Mutations in an antibody Fv modelled against a Myxococcota MmcQ/YjbR family protein

The binder covers a largely helical surface of an MmcQ/YjbR family DNA-binding protein from Myxococcota, where hydrophobic side chains lie among acidic and basic ones.

Target sequence: MRPVSTRDAAAVARLRTLCLALPEANERVSHGEPTWFAGKGRVFAMLDNHHHGSEHLSVWLPMPPDLQDTLVAADSTRFFRPPYVGSAGWIGVVLDRRPDWELIGKLLREAFVHVAGARLRAKLDRPSPT

Starting Fv sequence: VH: EVQLVESGGGLVQPGRSLRLSCAASGFTERSPKSHWARQVPGKGLEWVSGILDILGKFEYADSVKGRFAMSRDNAKNSLYLEMNSLRTEDTALYYCAKYYGYYEGDTYYFMEVWGQGTTVTVSS VL: DIQMTQSPSSLSASVGDRVTITCRASQSIRKRVSWYQQKPGKAPKLLINSGGTLQSGVPPWFSGSGSGTDFTLTISSLQPEDFATYYCQQRITPRGTFGQGTKVEIK

Folding the sequences together gives this model.
């Protein structure tokens, strides 16, 4: 992982805590960045520490269909289409401009649900829709 | 299956208020999007207000912004539309609609359910 | 807001005909258009979601296409039950604007 500022290190630590609180979440380095996986399965979050010429520290999240376009349209200063995976519907979430950690927590849970199998989704403590 | 039932419509004078309700029944996964739409008899559909659940922010058509307030009660599976300072041009059939996305295995499925509408008439 | 312009406003066709309805957005909406069918006295019914996916229970003779600003709903072989009004809606923003509608009448 590339060096980070003291402020950015605090954001990464907070992000790591939120990611690892999800069922069977685990962390590995992938493409030089901390990356979080749903059990033995797919990636649900990937840190980007200015790696791709980005002016921001960000986290990249896979999303269900249509959500990328809607979030970017709602707030392009906070949400963007990341390189490489943006065409697959991933969203970038800016972490170094007064991040909304409650929202980021919700987005992490949505990304986790999107990639997790039924077994792991069942372990997530969420209100049932009715 | 999933059903939406609107209520609270009626005949009111201009400048008055009404509160519309939309009750959802049947089992569904999370509803990431919900909205109100309206239709003047014999005319087209108009989007009125909505919410993207993850952002928690209500949006409004310019024609109703500042006069209408949308809300929800997730515990009751209900949406509400408070309509204040009503005008004759607000006369319409009001629908609620909810988008539902869910997973079966690894496949994501999508549907959108509409109620049958509740009529609002604003007339002197 | 993004304006959605539908064409034609109405048409008459015979059973078995191929019907094409177009919708143009005032700016790019990528592929984020939905199509609805509304029969008299009924609520709108979603036919095709964003990206052209047919909804469950929708007959296979409906299809959607297009990207950017120009979108098409096609009814490849019109059936008597397809007499209805059709709407497009942009879904790229939370403020999902509708087209004006196209009334399809059976000759």
């Amino acid at each position: 992982m590339r060096p980070v500022s003291t402020r950015d290190a605090a954001a990464v630590a907070r992000l790591r805590t939120l990611c690892l609180a999800l069922p069977e979440a685990n962390e590995r380095v992938s493409h030089g960045e901390p990356t979080w996986f749903a059990g033995k399965g797919r990636v649900f979050a990937m840190l980007d520490n200015h790696h791709h010429g980005s002016e921001h520290l960000s986290v990249w999240l896979p999303m269900p269909p249509d959500l990328q376009d809607t979030l970017v349209a709602a707030d392009s200063t906070r949400f963007f289409r990341p390189p490489y995976v943006g065409s697959a519907g991933w969203i970038g979430v800016v972490l170094d401009r007064r991040p909304d950690w409650e929202l980021i927590g919700k987005l992490l849970r949505e990304a986790f649900v999107h990639v997790a199998g039924a077994r792991l989704r069942a372990k997530l403590d969420r209100p049932s829709p009715t | 299956e999933v059903q939406l039932v609107e209520s609270g419509g009626g005949l009111v004078q201009p400048g008055r208020s009404l509160r519309l309700s939309c009750a959802a029944s049947g089992f569904t996964e999370r509803s990431p999007k919900s909205h109100w739409a309206r239709q003047v008899p014999g005319k087209g559909l108009e989007w009125v207000s909505g919410i993207l659940d993850i952002l928690g922010k209500f949006e409004y058509a310019d024609s109703v912004k500042g006069r209408f307030a949308m809300s929800r009660d997730n515990a009751k599976n209900s949406l509400y539309l408070e309509m204040n300072s009503l005008r004759t041009e607000d006369t319409a059939l009001y629908y609620c609609a909810k988008y539902y996305g869910y997973y079966e295995g690894d496949t994501y499925y999508f549907m959108e359910v509409w109620g049958q509408g509740t009529t609002v008439t604003v007339s002197s | 807001d993004i304006q959605m312009t539908q064409s034609p406003s109405s048409l008459s066709a015979s059973v078995g005909d191929r019907v094409t309805i177009t919708c143009r957005a005032s700016q790019s909406i990528r592929k984020r258009v939905s199509w609805y069918q509304q029969k008299p006295g009924k609520a709108p019914k979603l036919l095709i979601n964003s990206g052209g996916t047919l909804q469950s229970g929708v007959p296979p003779w409906f299809s959607g296409s297009g990207s950017g600003t120009d979108f098409t709903l096609t009814i490849s072989s019109l059936q008597p039950e397809d007499f209805a009004t059709y709407y497009c809606q942009q879904r790229i923003t939370p403020r999902g604007t509708f087209g004006q509608g196209t009334k399809v009448e059976i000759k």

All structures and outcomes described here come from computation, and none from measurement. Numbering runs sequentially along each chain; binder residues are labelled heavy-chain or light-chain, and unlabelled residues belong to the target. Each candidate is compared with the parent sequence, the best design up to that point.

In silico, heavy-chain Thr28Ile/Arg30Glu with light-chain Arg30Asp should greatly lower affinity for the target. In the parent sequence, heavy-chain Arg30 in CDR-H1 forms a salt bridge with Glu110, light-chain Arg30 in CDR-L1 forms one with Asp69, and heavy-chain Thr28 has no stable contact. The candidate cannot be placed reliably on the target. Setting acids opposite acids is a plausible cause, although the mutations are not separated.

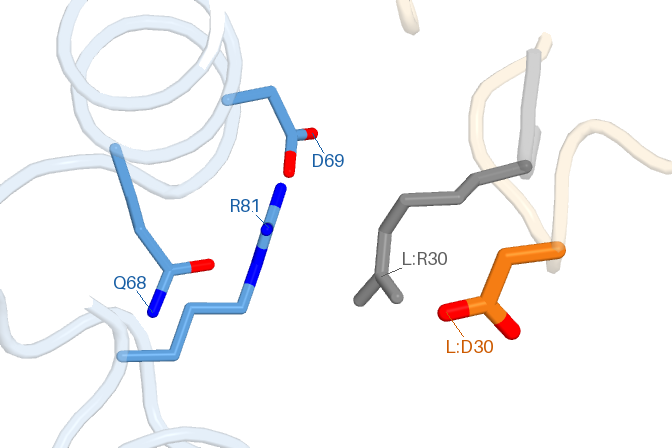
Light-chain Arg30Asp is shown with target Gln68, Asp69 and Arg81, with the old side chain gray, the new one orange and target residues blue. In every panel, a dashed line is a polar contact in that particular model; the text counts only contacts that most of the models share.

The heavy-chain Tyr100Phe variant will presumably show binding on par with the parent sequence. Neither ring at this CDR-H3 position engages the target steadily, so the hydroxyl appears dispensable.

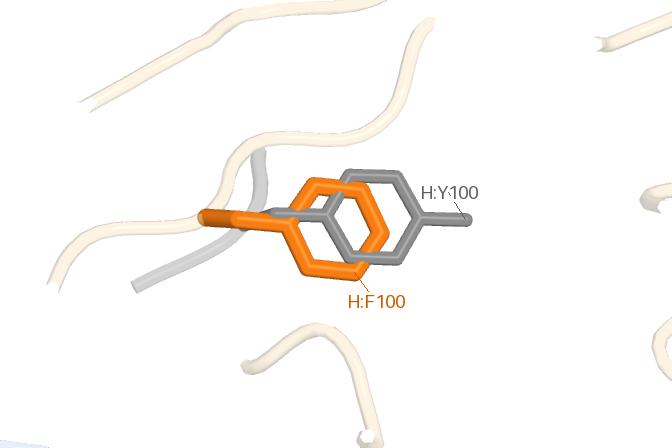
Heavy-chain Tyr100Phe is shown with the old binder laid onto the new pose and no target residue close enough to draw.

The combination of heavy-chain Ile54Leu/Gly105Ser and light-chain Arg30Glu is predicted to reduce affinity. In CDR-H2, heavy-chain Leu54 keeps Lys106 and Glu110 but trades Leu107 for Leu67. In CDR-H3, the backbone hydrogen bond from heavy-chain position 105 to Arg121 disappears. Light-chain Glu30 gives up the Asp69 salt bridge, and the binder shifts, drawing light-chain Ile92 and Pro94 off the target. Any of these losses could contribute.

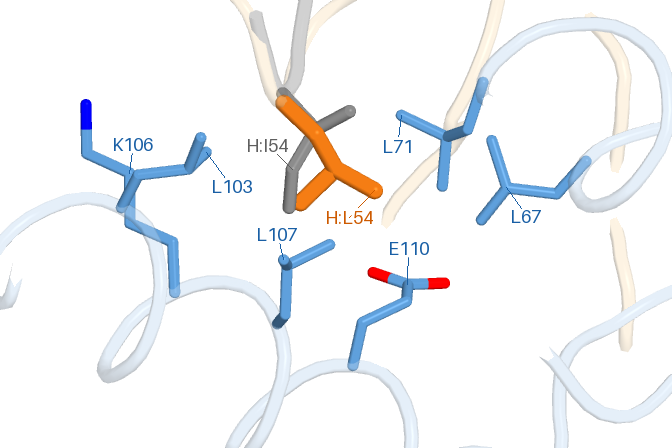
Heavy-chain Ile54Leu is shown with target Leu67, Lys106, Leu107 and Glu110.

Carrying heavy-chain Glu29Phe, the binder is expected to bind like the parent sequence. This CDR-H1 position makes no lasting contact in either model, which may explain why an aromatic ring can replace an acid.

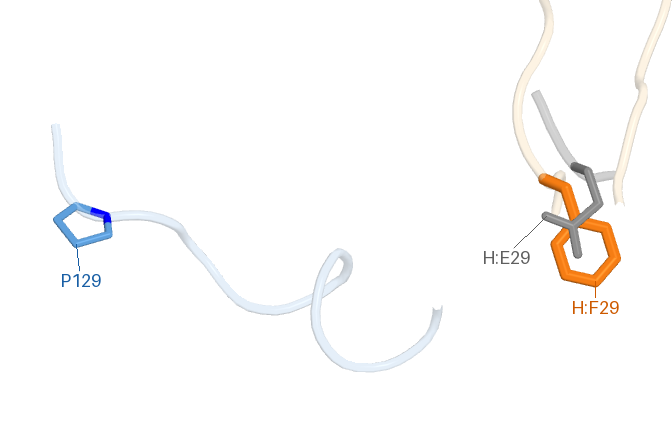
Heavy-chain Glu29Phe is shown with target Pro129.

In the modelled complex, light-chain Arg91Lys is an affinity-neutral change. Both side chains at this CDR-L3 position only graze Thr70, and the positive charge is conserved.

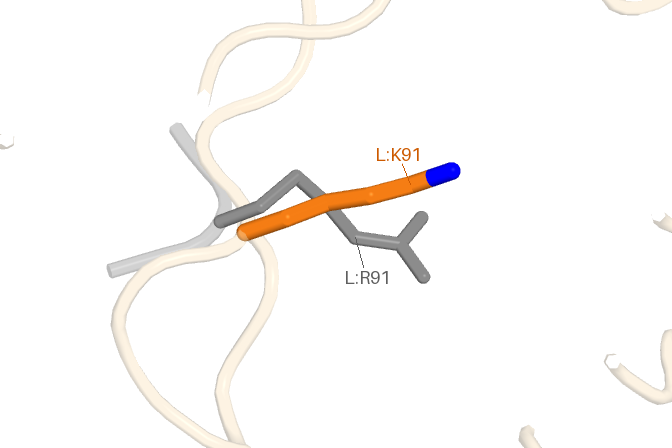
Light-chain Arg91Lys is shown with no target residue near enough to draw.

If the binder is given heavy-chain Thr28Ile/Ser34Ala and light-chain Ile92Tyr, it is predicted to bind the target no differently. The CDR-H1 positions stay out of the interface, and in CDR-L3 the tyrosine rests against Asp69 as the isoleucine does.

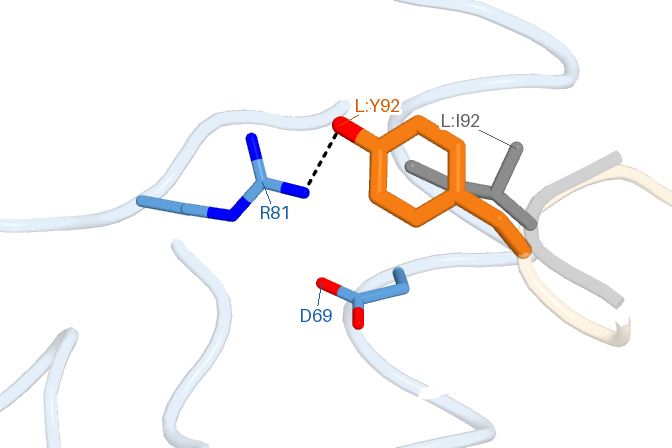
Light-chain Ile92Tyr is shown with target Asp69 and Arg81.

In silico, heavy-chain Ile54Met with light-chain Arg30Glu/Arg32Tyr should sharply lower affinity. In the parent sequence, both CDR-L1 arginines pair with Asp69, while heavy-chain Ile54 lies against Lys106, Leu107 and Glu110. No dependable binding mode emerges for the candidate. Removing both positive charges and adding an acid near Asp69 is a likely cause, though the methionine may contribute.

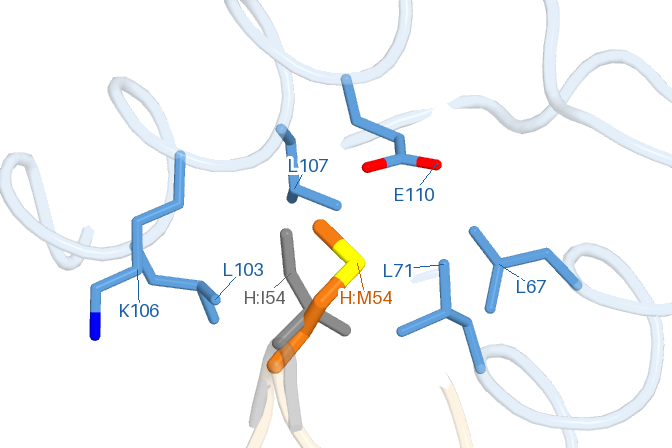
Heavy-chain Ile54Met is shown with target Leu103, Lys106, Leu107 and Glu110.

The heavy-chain Leu52Met/Ile54Trp/Tyr103Val variant is expected to show binding on par with the parent sequence. Heavy-chain Met52 keeps Thr70 but loses Leu67 and Leu71, while the larger heavy-chain Trp54 reaches Leu67. In CDR-H3, heavy-chain Val103 keeps Arg121 but loses Val113 and His114. The binder shifts, giving up some CDR-L3 packing and gaining hydrogen bonds from heavy-chain Tyr108 to Glu110 and light-chain Asn49 to Asp66. Gains and losses seem to cancel.

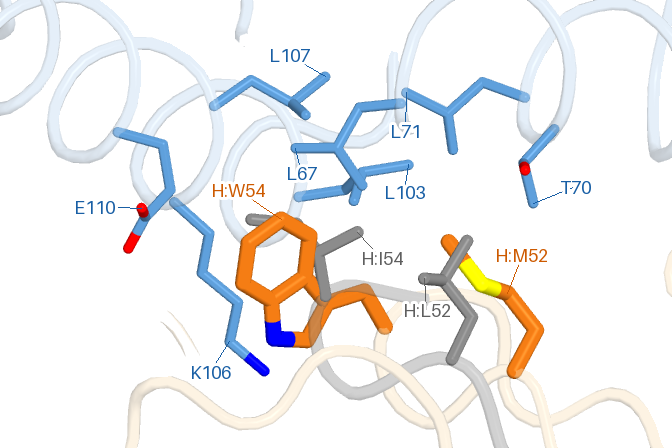
Heavy-chain Leu52Met/Ile54Trp is shown with target Leu67, Thr70, Leu71, Lys106, Leu107 and Glu110.

The heavy-chain Leu55Pro substitution greatly reduces predicted affinity. The CDR-H2 leucine sits on a hydrophobic patch formed by Leu71, Phe79 and Leu103, and with proline the binder's placement becomes uncertain. Proline probably cannot fill this patch, and its constrained backbone may also distort the loop. The starting design remains the parent sequence.

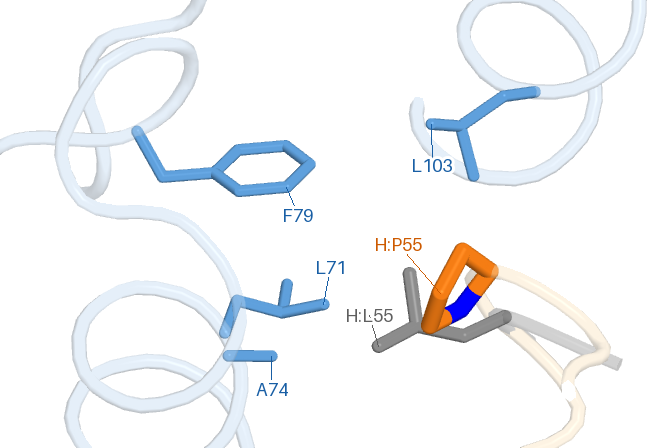
Heavy-chain Leu55Pro is shown with target Leu71, Ala74, Phe79 and Leu103.

Carrying light-chain Ile92Phe, the binder is predicted to bind better than the parent sequence. Both residues lie against Asp69, and the flat ring may cover that surface more fully. Tyrosine here brings no gain in the earlier candidate, perhaps because of its hydroxyl or the accompanying mutations; the contacts do not explain the difference. This candidate becomes the parent sequence.

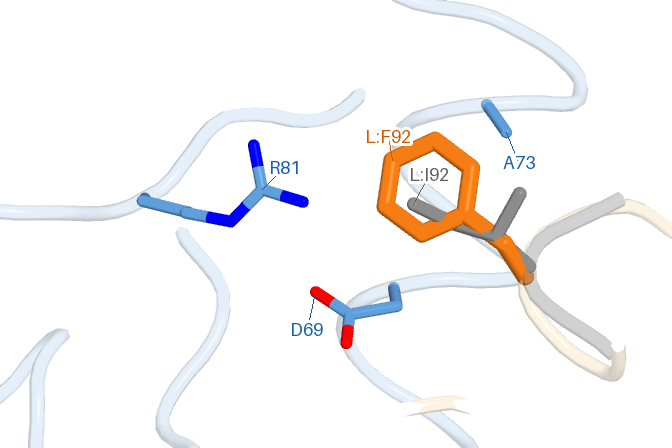
Light-chain Ile92Phe is shown with target Asp69, Ala73 and Arg81.

In the modelled complex, heavy-chain Lys33Arg/Leu52Gly with light-chain Phe92Leu is an affinity-neutral change. Heavy-chain Lys33 in CDR-H1 only brushes Thr70, whereas the arginine forms a salt bridge with Asp66. Heavy-chain Gly52 gives up the packing against Leu67, Thr70 and Leu71. Light-chain Leu92 touches Asp69 and Ala73, but its CDR-L3 neighbours lose contacts. The new salt bridge may offset these losses, and the mutations are not retained.

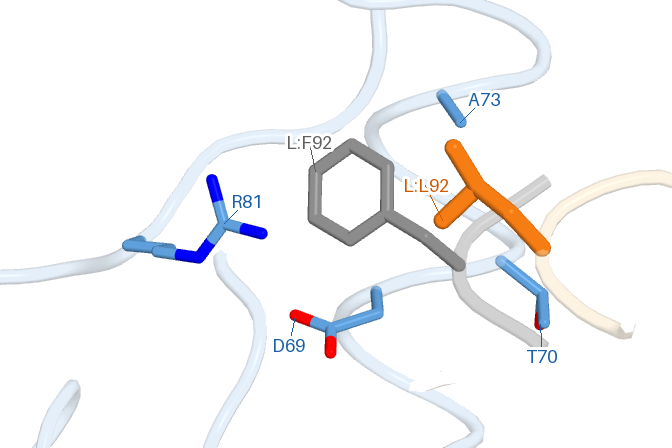
Light-chain Phe92Leu is shown with target Asp69, Thr70, Ala73 and Arg81.

If the binder is given heavy-chain Tyr99Asn/Tyr103Val and light-chain Phe92Gln, it is expected to bind the target far worse. Heavy-chain Tyr99 hydrogen-bonds to Asp66, and heavy-chain Tyr103 bonds to the backbone of Val113 and His114 while lying against both and Arg121. Their shorter replacements hold none of these contacts, light-chain Gln92 scarcely reaches Asp69, and the binder shifts. A new salt bridge from heavy-chain Arg30 to Asp125 evidently does not compensate. Because heavy-chain Tyr103Val is tolerated in an earlier combination, the loss cannot be assigned to it alone.

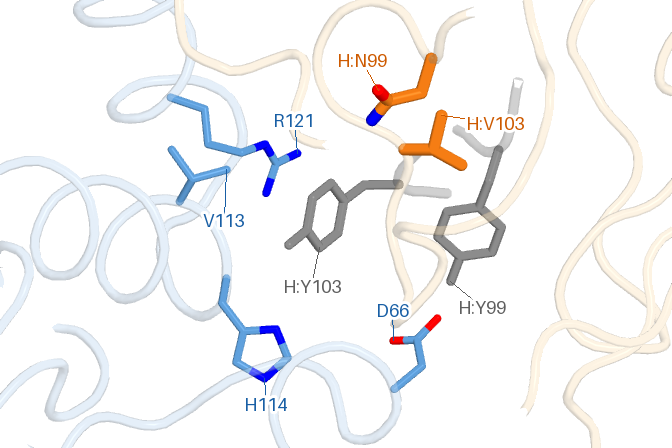
Heavy-chain Tyr99Asn/Tyr103Val is shown with target Asp66, Val113, His114 and Arg121.

In silico, heavy-chain Pro32Gln/Asp53Glu with light-chain Arg32Gln should raise affinity. Light-chain Gln32 stays against Asp66 and Asp69 and replaces the salt bridge to Asp69 with a hydrogen bond, so a neutral polar group seems sufficient here. Heavy-chain Gln32 gains a faint contact with Glu110, while heavy-chain position 53 remains off the target. Removing proline might relax CDR-H1, but no mutation can be credited individually. All three are carried forward.

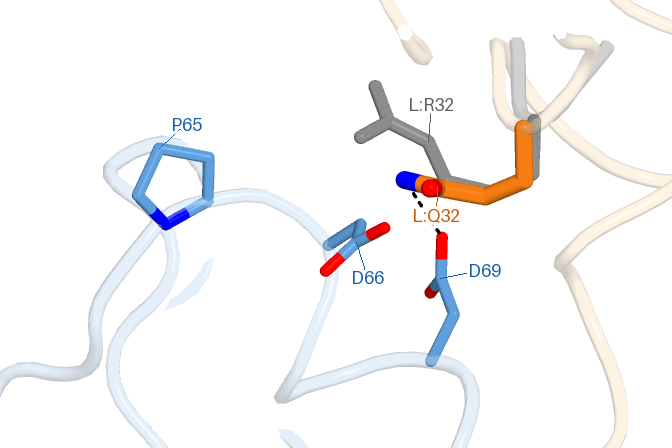
Light-chain Arg32Gln is shown with target Pro65, Asp66 and Asp69.

The variant with heavy-chain Lys33Tyr/Tyr108Leu and light-chain Gly96Arg is predicted to show stronger binding than the parent sequence. Heavy-chain Tyr33 loses the salt bridge that lysine makes with Asp66 in the current parent. Heavy-chain Tyr108 in CDR-H3 lies against Pro64 and Pro65, whereas leucine only skims Pro64 and His114. Light-chain position 96 has no stable contact either way. Elsewhere, heavy-chain Gln32 settles against Leu67, and heavy-chain Tyr103 exchanges its His114 contacts for a hydrogen bond to the Val113 backbone. These contacts do not readily explain the gain. The candidate becomes the parent sequence.

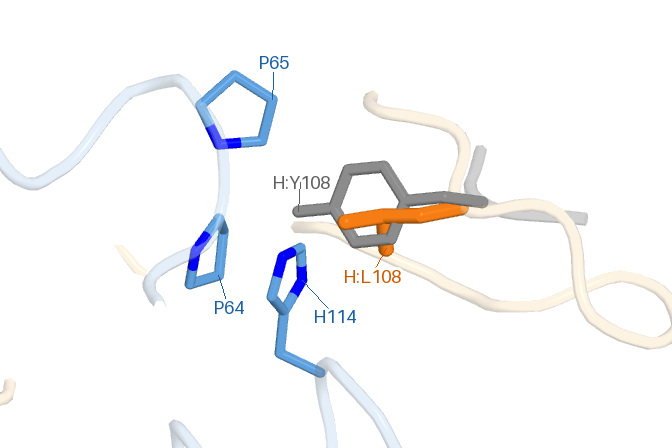
Heavy-chain Tyr108Leu is shown with target Pro64, Pro65 and His114.

The heavy-chain Glu104Val substitution is neutral with respect to computed affinity. Neither residue at this CDR-H3 position holds the target, and a new contact between heavy-chain Arg30 and Val113 brings no evident benefit.

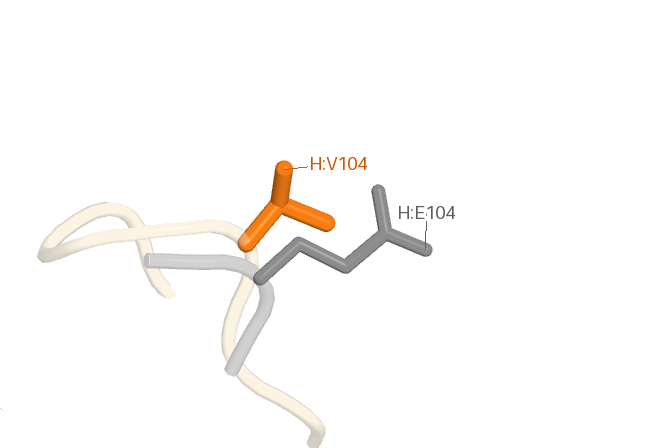
Heavy-chain Glu104Val is shown with no target residue close enough to draw.

Carrying heavy-chain Asp106Asn, the binder is expected to bind like the parent sequence. The amide preserves this CDR-H3 residue's hydrogen bond to the Ala118 backbone but loses its salt bridge with Arg121, suggesting that the charge pair adds little.

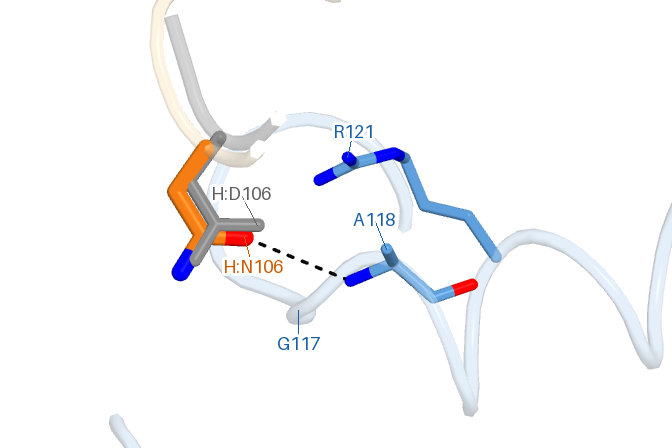
Heavy-chain Asp106Asn is shown with target Gly117, Ala118 and Arg121.

In the modelled complex, heavy-chain Thr28Ile/Gly56Asp/Leu108Val is an affinity-neutral change. The isoleucine stays clear of the target, the aspartate in CDR-H2 just reaches Lys106, and the valine loses the leucine's marginal contacts. Heavy-chain Arg30 regains its salt bridge with Glu110 while heavy-chain Asp106 loses its bridge with Arg121, an apparently even exchange. The parent sequence is kept.

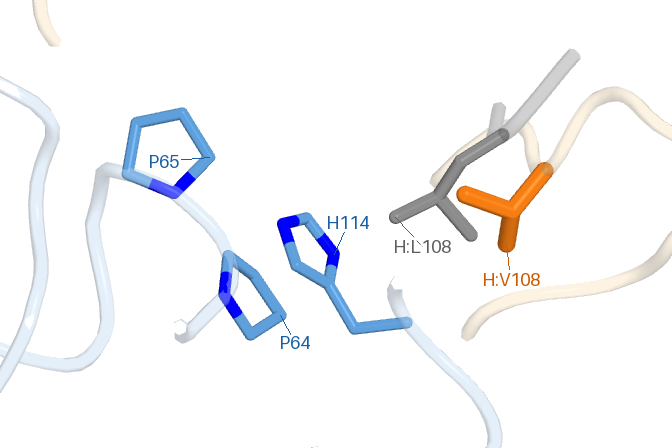
Heavy-chain Leu108Val is shown with target Pro64, Pro65 and His114.

The best design carries heavy-chain Pro32Gln/Lys33Tyr/Asp53Glu/Tyr108Leu and light-chain Arg32Gln/Ile92Phe/Gly96Arg. It is predicted to bind far better than the starting design, and its interface is modelled with confidence.

Final Fv sequence: VH: EVQLVESGGGLVQPGRSLRLSCAASGFTERSQYSHWARQVPGKGLEWVSGILEILGKFEYADSVKGRFAMSRDNAKNSLYLEMNSLRTEDTALYYCAKYYGYYEGDTLYFMEVWGQGTTVTVSS VL: DIQMTQSPSSLSASVGDRVTITCRASQSIRKQVSWYQQKPGKAPKLLINSGGTLQSGVPPWFSGSGSGTDFTLTISSLQPEDFATYYCQQRFTPRRTFGQGTKVEIK

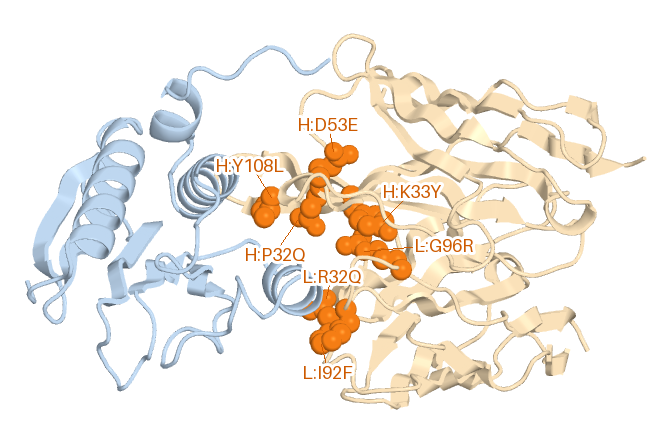
The final complex is shown with the target pale blue, the binder pale orange and side chains that differ from the start as orange spheres.

The predictions favor hydrophobic CDR-H2 side chains against the target's helices. The clearest case is heavy-chain Leu55 on Leu71, Phe79 and Leu103, where proline alone is very costly. Heavy-chain Ile54 covers Lys106, Leu107 and Glu110, although it and heavy-chain Leu52 can vary in some combinations. In CDR-H3, the models favor keeping heavy-chain Tyr99 and Tyr103, whose length and hydroxyl groups suit Asp66 and the Val113 backbone, whereas the charge at heavy-chain positions 104 and 106 appears optional.

Around Asp69, the predictions favor a positive light-chain Arg30, a hydrogen-bond donor such as glutamine at light-chain position 32, and light-chain Phe92, the only gain traced to a single mutation. They argue against acids at position 30 of either chain and against shortening heavy-chain Tyr99 and Tyr103 together, although both cautions rest on combined mutations.